# Shaping an antibody Fv against TsaE

The target was the tRNA threonylcarbamoyladenosine biosynthesis protein TsaE from Flavobacteriaceae: MTLVYTLEDLPDVAKKLISNIKHKIILFDASMGTGKTTLIKEICKQLGVQDVISSPTYSLVNEYKSNNGLIYHFDFYRIENEEEAYHIGFEEYLDSDAWVFIEWPDKIANLLPENVSKVKIDLLENQKRSLSYN

The starting Fv, numbered sequentially along each chain, was: VH: EVQLVESGGGLVQPGGSLRLSCAASGFTSNKSFMHWVRQAPGKGLEWVASIFLKSGNAYYADSVKGRFTISADTSKNTAYLQMNSLRAEDTAVYYCARQDVTRKSKPRLGMPYWGQGTLVTVSS VL: DIQMTQSPSSLSASVGDRVTITCRASQSFILNLAWYQQKPGKAPKLLIYSSSNLLSGVPSRFSGSRSGTDFTLTISSLQPEDFATYYCQQNANLPITFGQGTKVEIK

Computed backbone of the complex, before any changes:
Amino acid sequence: MTLVYTLEDLPDVAKKLISNIKHKIILFDASMGTGKTTLIKEICKQLGVQDVISSPTYSLVNEYKSNNGLIYHFDFYRIENEEEAYHIGFEEYLDSDAWVFIEWPDKIANLLPENVSKVKIDLLENQKRSLSYN
Amino acid sequence: EVQLVESGGGLVQPGGSLRLSCAASGFTSNKSFMHWVRQAPGKGLEWVASIFLKSGNAYYADSVKGRFTISADTSKNTAYLQMNSLRAEDTAVYYCARQDVTRKSKPRLGMPYWGQGTLVTVSS
Amino acid sequence: DIQMTQSPSSLSASVGDRVTITCRASQSFILNLAWYQQKPGKAPKLLIYSSSNLLSGVPSRFSGSRSGTDFTLTISSLQPEDFATYYCQQNANLPITFGQGTKVEIK
Repeated sequence: MTLVYTLEDLPDVAKKLISNIKHKIILFDASMGTGKTTLIKEICKQLGVQDVISSPTYSLVNEYKSNNGLIYHFDFYRIENEEEAYHIGFEEYLDSDAWVFIEWPDKIANLLPENVSKVKIDLLENQKRSLSYN
Repeated sequence: EVQLVESGGGLVQPGGSLRLSCAASGFTSNKSFMHWVRQAPGKGLEWVASIFLKSGNAYYADSVKGRFTISADTSKNTAYLQMNSLRAEDTAVYYCARQDVTRKSKPRLGMPYWGQGTLVTVSS
Repeated sequence: DIQMTQSPSSLSASVGDRVTITCRASQSFILNLAWYQQKPGKAPKLLIYSSSNLLSGVPSRFSGSRSGTDFTLTISSLQPEDFATYYCQQNANLPITFGQGTKVEIK
């Protein structure tokens, strides 16, 4: 499914994504500056998170409390070796019943399970974005 | 039964070298970290180095970087710590520890397996 | 570097007491806290991994919890074999760091 949107449309896009996404483990495949973190913030907001939401700064993962459980937000941008994800217990988070949002998933491709949802964001002209998901 | 046994400790002069060994038995996967952790007499625990057995990638504490080298020989199921340019502050009991990170490991975090340690004394 | 500030450095307690030990992390992390018990002349023994998960074979009187950057080890009813030094350990970032230790002594 593919949507074209501006940042003003983001609440409706996030709501539609949450309603239609098949898996709680979601990979965000997007280049820097496409608004993937902004989309993740809106998804968290729609799920009832009241905390301040930002990309992880010093650890690879943040935790948020939602209406119906926990959300783990990973950012693997700075990872150098895939085993660093093993070291921090990435698979412990996958075995939880939480939402798991993963930025830069290609950095840890060999650790990903089969049952994940993929979200791809591309930057278009005139501040528009294209979102594809399965 | 799972076991880790350290060897190679002893008395050495400042500036000298020593090689520690950690022989492992009862482990079946190379998706594991081997860690060296030391404890100076009467002091707490200090992480020294780690190696991921599958990749061979090594990680070091700043206090030992450039002087110590961690390595592994998977055919002998043994990790090593080559310690060069030893200083008095390197005097400690050196433990090896193992962390398995396979999908089915419990636990996958922390260090559930430890040897009994080998003493390194750096003294004139 | 993530520093782990462990408190208290020592405590005296009687058999049957509830004992609480705290580690405060200098930076936020979630699961990557372990608790170890060490007796004199012995290697550390893992008690708790992933902040709150009891290792198989560890008595249920031990528990771990997290509140923000504070991690707590609790012994609900201290037993004679629990007199030891306890360490927390983080592996959220390199370098791996330990707390300074808490010695639990007989009162």

All structures here were computer models, and all binding outcomes were predictions drawn from them rather than measurements.

## 1. Light A92I + N93Y

Both edits fell in CDR-L3, where light A92 grazed target I88 and light N93 hydrogen-bonded to the backbone of target Y58. The mutant ranked worse than the starting design, which remained the baseline.

The model could not place it reliably. Crowding by the larger side chains or loss of the hydrogen bond might have been responsible.

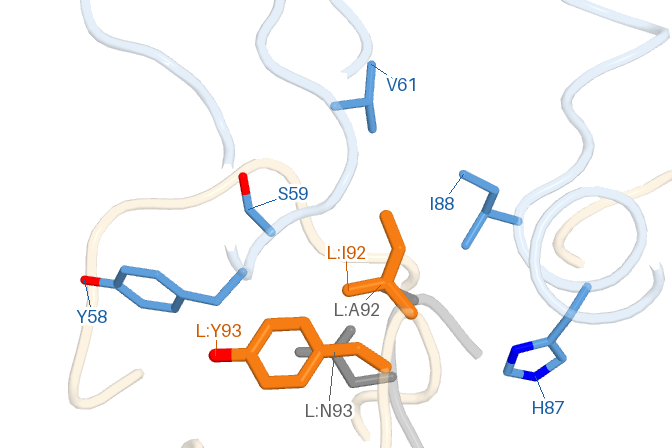
Light A92I and N93Y near target Y58, S59, V61, H87 and I88, with old side chains gray, new ones orange and target residues blue. Here and below, any dashes link polar atoms that lie close in one sampled model; the discussion ignores those that don't recur across predictions.

## 2. Heavy L109G + light I30S

Heavy L109, in CDR-H3, packed against target G89 and E92. Light I30, in CDR-L1, lay across target V61, N62, E63, Y72 and Y93. This pair ranked worse than the baseline.

No dependable complex emerged. Both edits stripped away nonpolar surface, and glycine may also have loosened the loop.

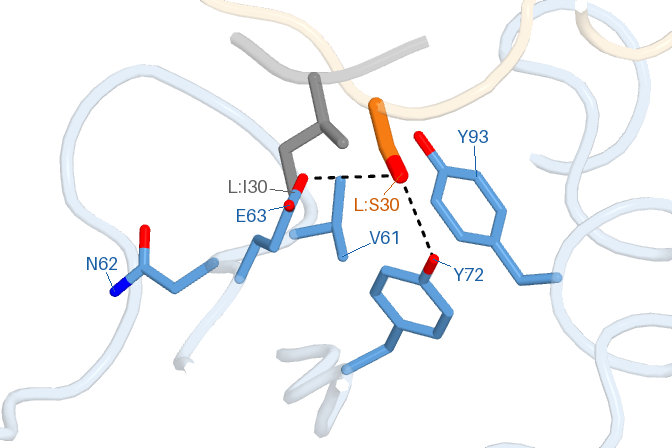
Light I30S beside target V61, N62, E63, Y72 and Y93.

## 3. Heavy F33Q + light I96L

Heavy F33, in CDR-H1, rested on target E83 and H87, while light I96, in CDR-L3, also touched H87. The mutant ranked far worse.

Its position on the target was uncertain. Trading a flat ring for a flexible amide was the more drastic change and the likelier cause, although leucine could also have disturbed the fit around H87.

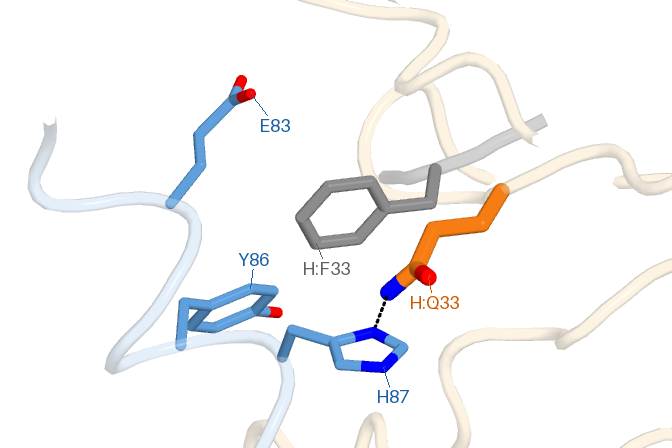
Heavy F33Q with target E83, Y86 and H87.

## 4. Light L31M + N93Y

Light L31, in CDR-L1, packed against target Y93 and hydrogen-bonded to it through its own backbone. Light N93 bonded to the backbone of target Y58. The ranking was about the same, and the baseline stayed.

Methionine contacted target E92 and Y93 without the backbone bond, and the new tyrosine merely brushed target S59. Since N93Y was tolerated here, A92I became the stronger suspect in mutant 1.

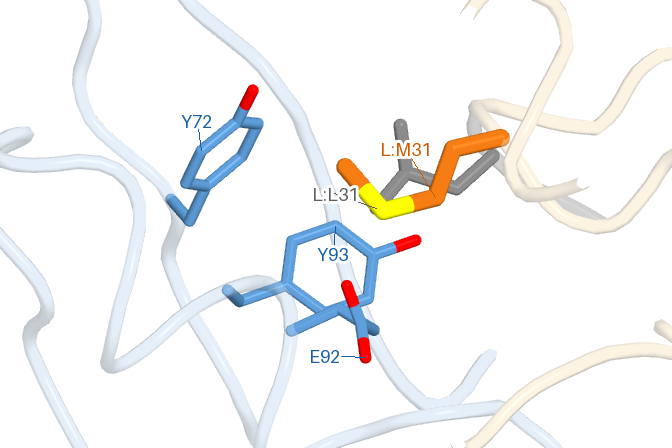
Light L31M near target Y72, E92 and Y93.

## 5. Heavy F33R + Y59K

Heavy F33 lay against target E83 and H87, and heavy Y59, in CDR-H2, hydrogen-bonded to target N81 and E83. The result ranked far worse than the baseline.

There was no trustworthy model of the complex. Positive charges might seem to suit E83, but these apparently could not substitute for the shape and contacts of the aromatic rings.

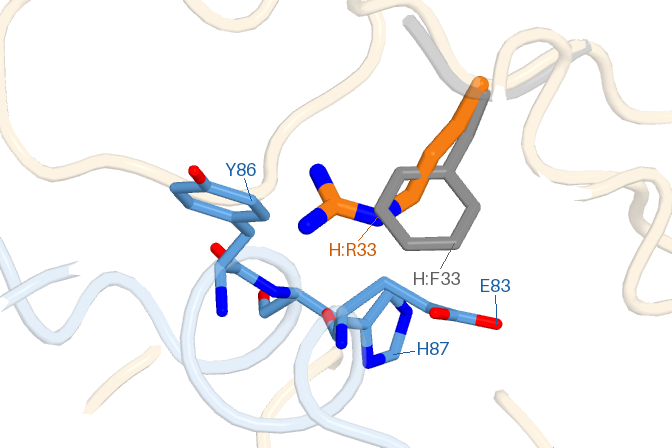
Heavy F33R, laid onto the earlier design's pose, with target E83, Y86 and H87.

## 6. Heavy L109S + light I30P

Heavy L109 touched target G89 and E92, and light I30 covered the patch around target V61, Y72 and Y93. This mutant ranked better and became the baseline.

Serine hydrogen-bonded to target E92, while proline kept the old packing except at N62. Elsewhere, heavy F33 reached target Y86, heavy Q99 bonded to the backbone of target H87, and the backbone of heavy R108 bonded to target E92. Salt bridges from heavy R103 to target D95 and from heavy R108 to target E92 disappeared, as did the packing of light N32 on target I88.

A hydroxyl plausibly suited the carboxylate better than leucine did, and proline may have stiffened CDR-L1 while staying nonpolar. The replacements in mutant 2 offered neither benefit. Still, the gain could not be assigned to either edit alone.

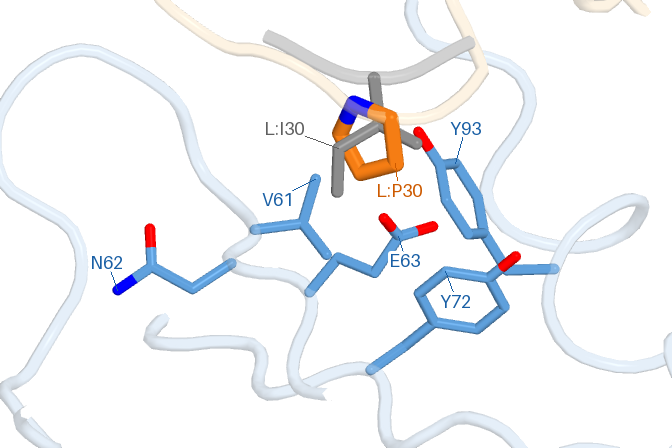
Light I30P against target V61, N62, E63, Y72 and Y93.

## 7. Heavy F52V + light N32P

Heavy F52, in CDR-H2, packed against target E83 and Y86. Light N32, in CDR-L1, hydrogen-bonded to target Y93 and the backbone of target I88. Against the new baseline, the pair ranked far worse.

The model found no convincing arrangement. Proline lacks asparagine's side-chain amide and valine has less reach than phenylalanine, so either edit could have removed important support.

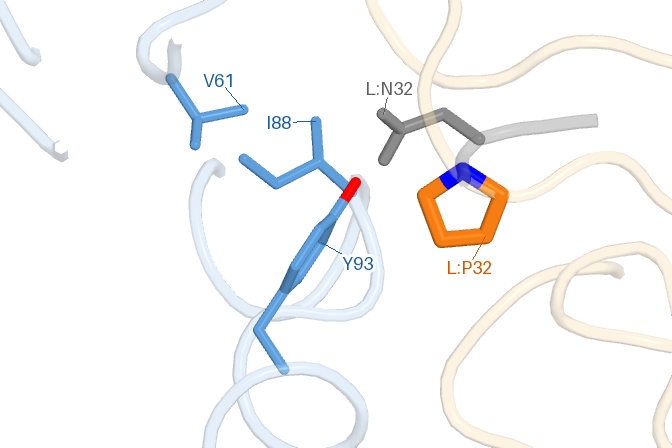
Light N32P near target V61, I88 and Y93.

## 8. Heavy V101I + light P30T

Heavy V101, in CDR-H3, touched target Y86, and light P30 sat on target V61, E63, Y72 and Y93. These edits ranked far worse.

The complex could not be modeled with confidence. Threonine, like serine earlier, brought a hydroxyl to a patch that seemed to prefer nonpolar contact. Isoleucine might also have crowded target Y86.

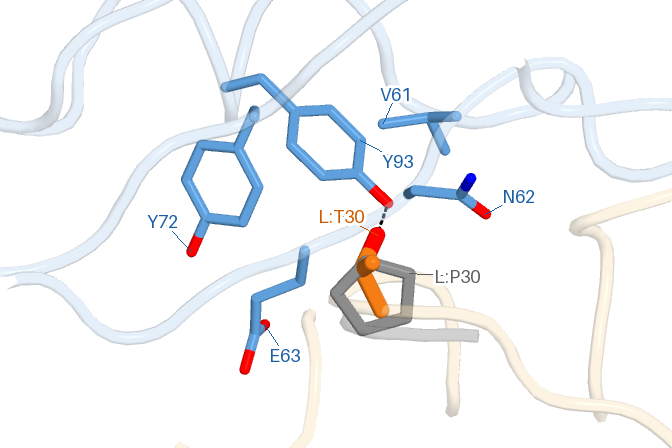
Light P30T beside target V61, N62, E63, Y72 and Y93.

## 9. Heavy Q99W + light Y49N

Heavy Q99, in CDR-H3, hydrogen-bonded to the backbone of target H87, and the framework residue light Y49 leaned on target E92. The mutant ranked worse than the baseline.

Tryptophan packed against H87 without the hydrogen bond, and asparagine made no lasting contact. Heavy F33 lost target Y86, heavy R108 lost its bond to the target E91 backbone, and light L31 lost its backbone bond to target Y93. The added bulk probably did not compensate for these losses.

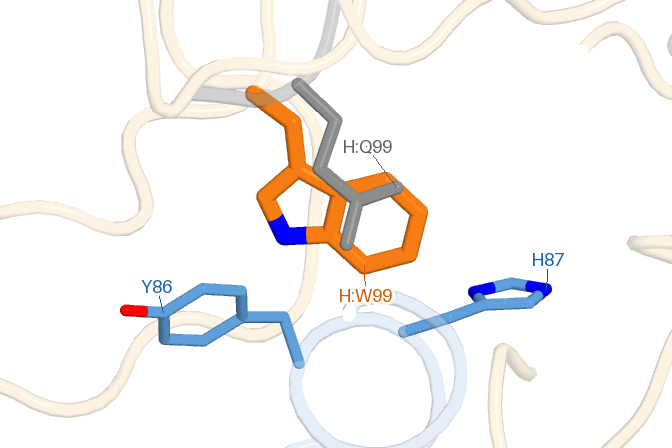
Heavy Q99W with target Y86 and H87.

## 10. Heavy F52Y + R108H

Heavy F52 contacted target E83 and Y86. Heavy R108, in CDR-H3, packed along target E91 and E92, formed salt bridges with E91 and D95, and made hydrogen bonds involving the E91 backbone and, through its own backbone, E92. Together the edits ranked worse.

Tyrosine kept phenylalanine's contacts. Histidine touched target G89, E91 and E92 and kept the bond to E92, but lost the salt bridges and the E91 backbone bond. Heavy R103 gained packing on target E91, while heavy F33 lost target Y86. A shorter, mostly neutral side chain may have suited this acidic stretch poorly, though F52Y could have contributed.

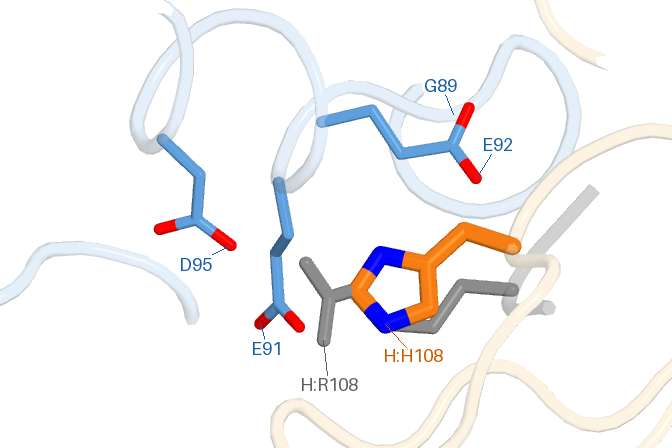
Heavy R108H near target G89, E91, E92 and D95.

## 11. Heavy F33Y + light L94V

Heavy F33 now touched target E83, Y86 and H87, whereas light L94, in CDR-L3, only skimmed H87. The mutant ranked far worse.

No reliable placement was found. Given how little light L94 touched, the added hydroxyl at heavy 33 was the likelier problem, hinting that an aromatic ring alone was insufficient there.

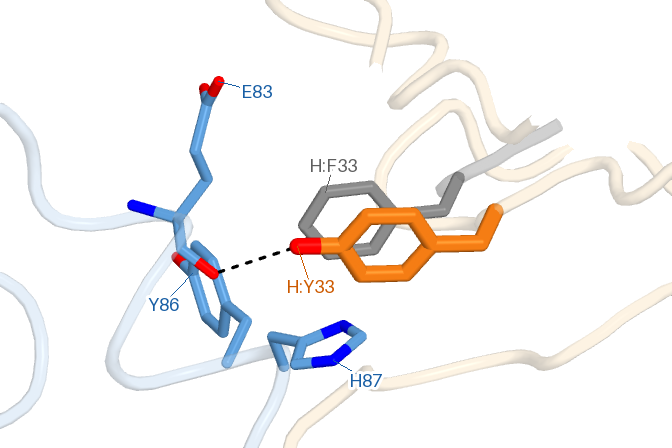
Heavy F33Y with target E83, Y86 and H87.

## 12. Heavy F33S + S55H

Heavy F33 packed against target E83, Y86 and H87, and heavy S55, in CDR-H2, hydrogen-bonded to E83. This combination ranked far worse than the baseline.

Its docking was uncertain. Serine probably left a gap at heavy 33, and histidine may have crowded E83. Every replacement of heavy F33 had added polarity and accompanied a large drop, although each came with a second edit.

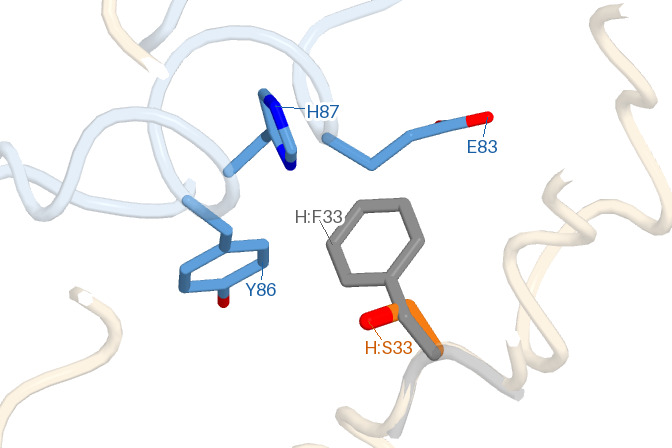
Heavy F33S, laid onto the earlier design's pose, with target E83, Y86 and H87.

## 13. Heavy R108K + light F29V

Heavy R108 packed and hydrogen-bonded along target E91 and E92, with salt bridges to E91 and D95. Light F29, in CDR-L1, had no persistent target contact. The mutant ranked better, and both edits entered the baseline.

Lysine kept the packing and its backbone bond to E92 but lost the salt bridges and the E91 backbone bond. Valine lightly touched target Y93. Light N32 regained packing on target I88, light N93 met target S59, and heavy F52 lost target Y86.

Those salt bridges were thus dispensable, and their loss alone was unlikely to explain mutant 10. Unlike histidine, lysine preserved a long, positive side chain. The contacts did not clearly explain the gain, which might also have come from valine reshaping CDR-L1.

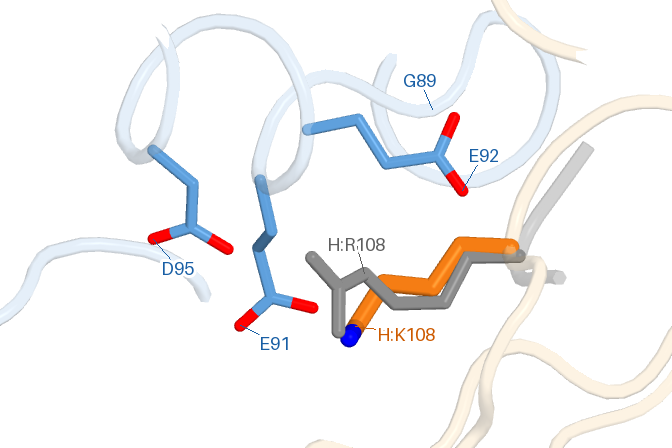
Heavy R108K near target G89, E91, E92 and D95.

## 14. Heavy K54D + light A92L

Heavy K54, in CDR-H2, made no steady contact, and light A92 only grazed target I88. The pair ranked better and was carried forward.

Leucine packed against target V61 and I88, while aspartate also made no steady contact. Heavy Y59 lost its bond to target N81, and light N32 and N93 lost their packing on target I88 and S59, respectively. Filling a nonpolar gap was the most direct explanation, though K54D was never tested alone. Leucine branches farther from the backbone than isoleucine, which might explain the contrast with mutant 1.

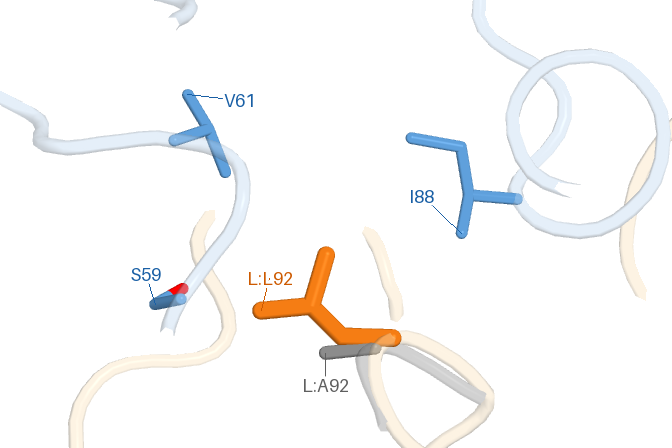
Light A92L with target S59, V61 and I88.

## The resulting design

Mutant 14 was the best overall, with a confidently modeled interface, and ranked far better than the start. It carried heavy K54D + R108K + L109S and light F29V + I30P + A92L.

Its sequence was: VH: EVQLVESGGGLVQPGGSLRLSCAASGFTSNKSFMHWVRQAPGKGLEWVASIFLDSGNAYYADSVKGRFTISADTSKNTAYLQMNSLRAEDTAVYYCARQDVTRKSKPKSGMPYWGQGTLVTVSS VL: DIQMTQSPSSLSASVGDRVTITCRASQSVPLNLAWYQQKPGKAPKLLIYSSSNLLSGVPSRFSGSRSGTDFTLTISSLQPEDFATYYCQQNLNLPITFGQGTKVEIK

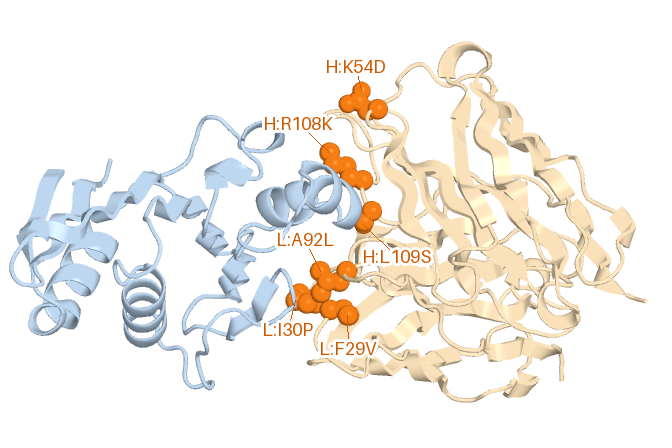
The final complex, with the target pale blue, the binder pale orange and side chains that differ from the start as orange spheres.

## What the predictions favored

Along the helical target residues E83, Y86 and H87, the predictions favored nonpolar packing from heavy F33, F52 and V101 and light I96. Polar side chains surrounded this core: heavy S55, N57 and Y59 hydrogen-bonded to target E83, and heavy Q99 and light N32 bonded to the backbones of target H87 and I88, respectively.

Around target V61, Y72, I88 and Y93, they favored well-fitted nonpolar residues, namely proline at light 30 and leucine at light 92. At the acidic target E91 and E92, they favored a long, positive side chain at heavy 108 and a small hydrogen-bond donor at heavy 109.

The changes to avoid were polar or charged replacements of heavy F33, small polar residues at light 30, isoleucine at light 92, and loss of the amides at heavy 99 and light 32. Because every mutant paired two edits, these preferences remained inferences.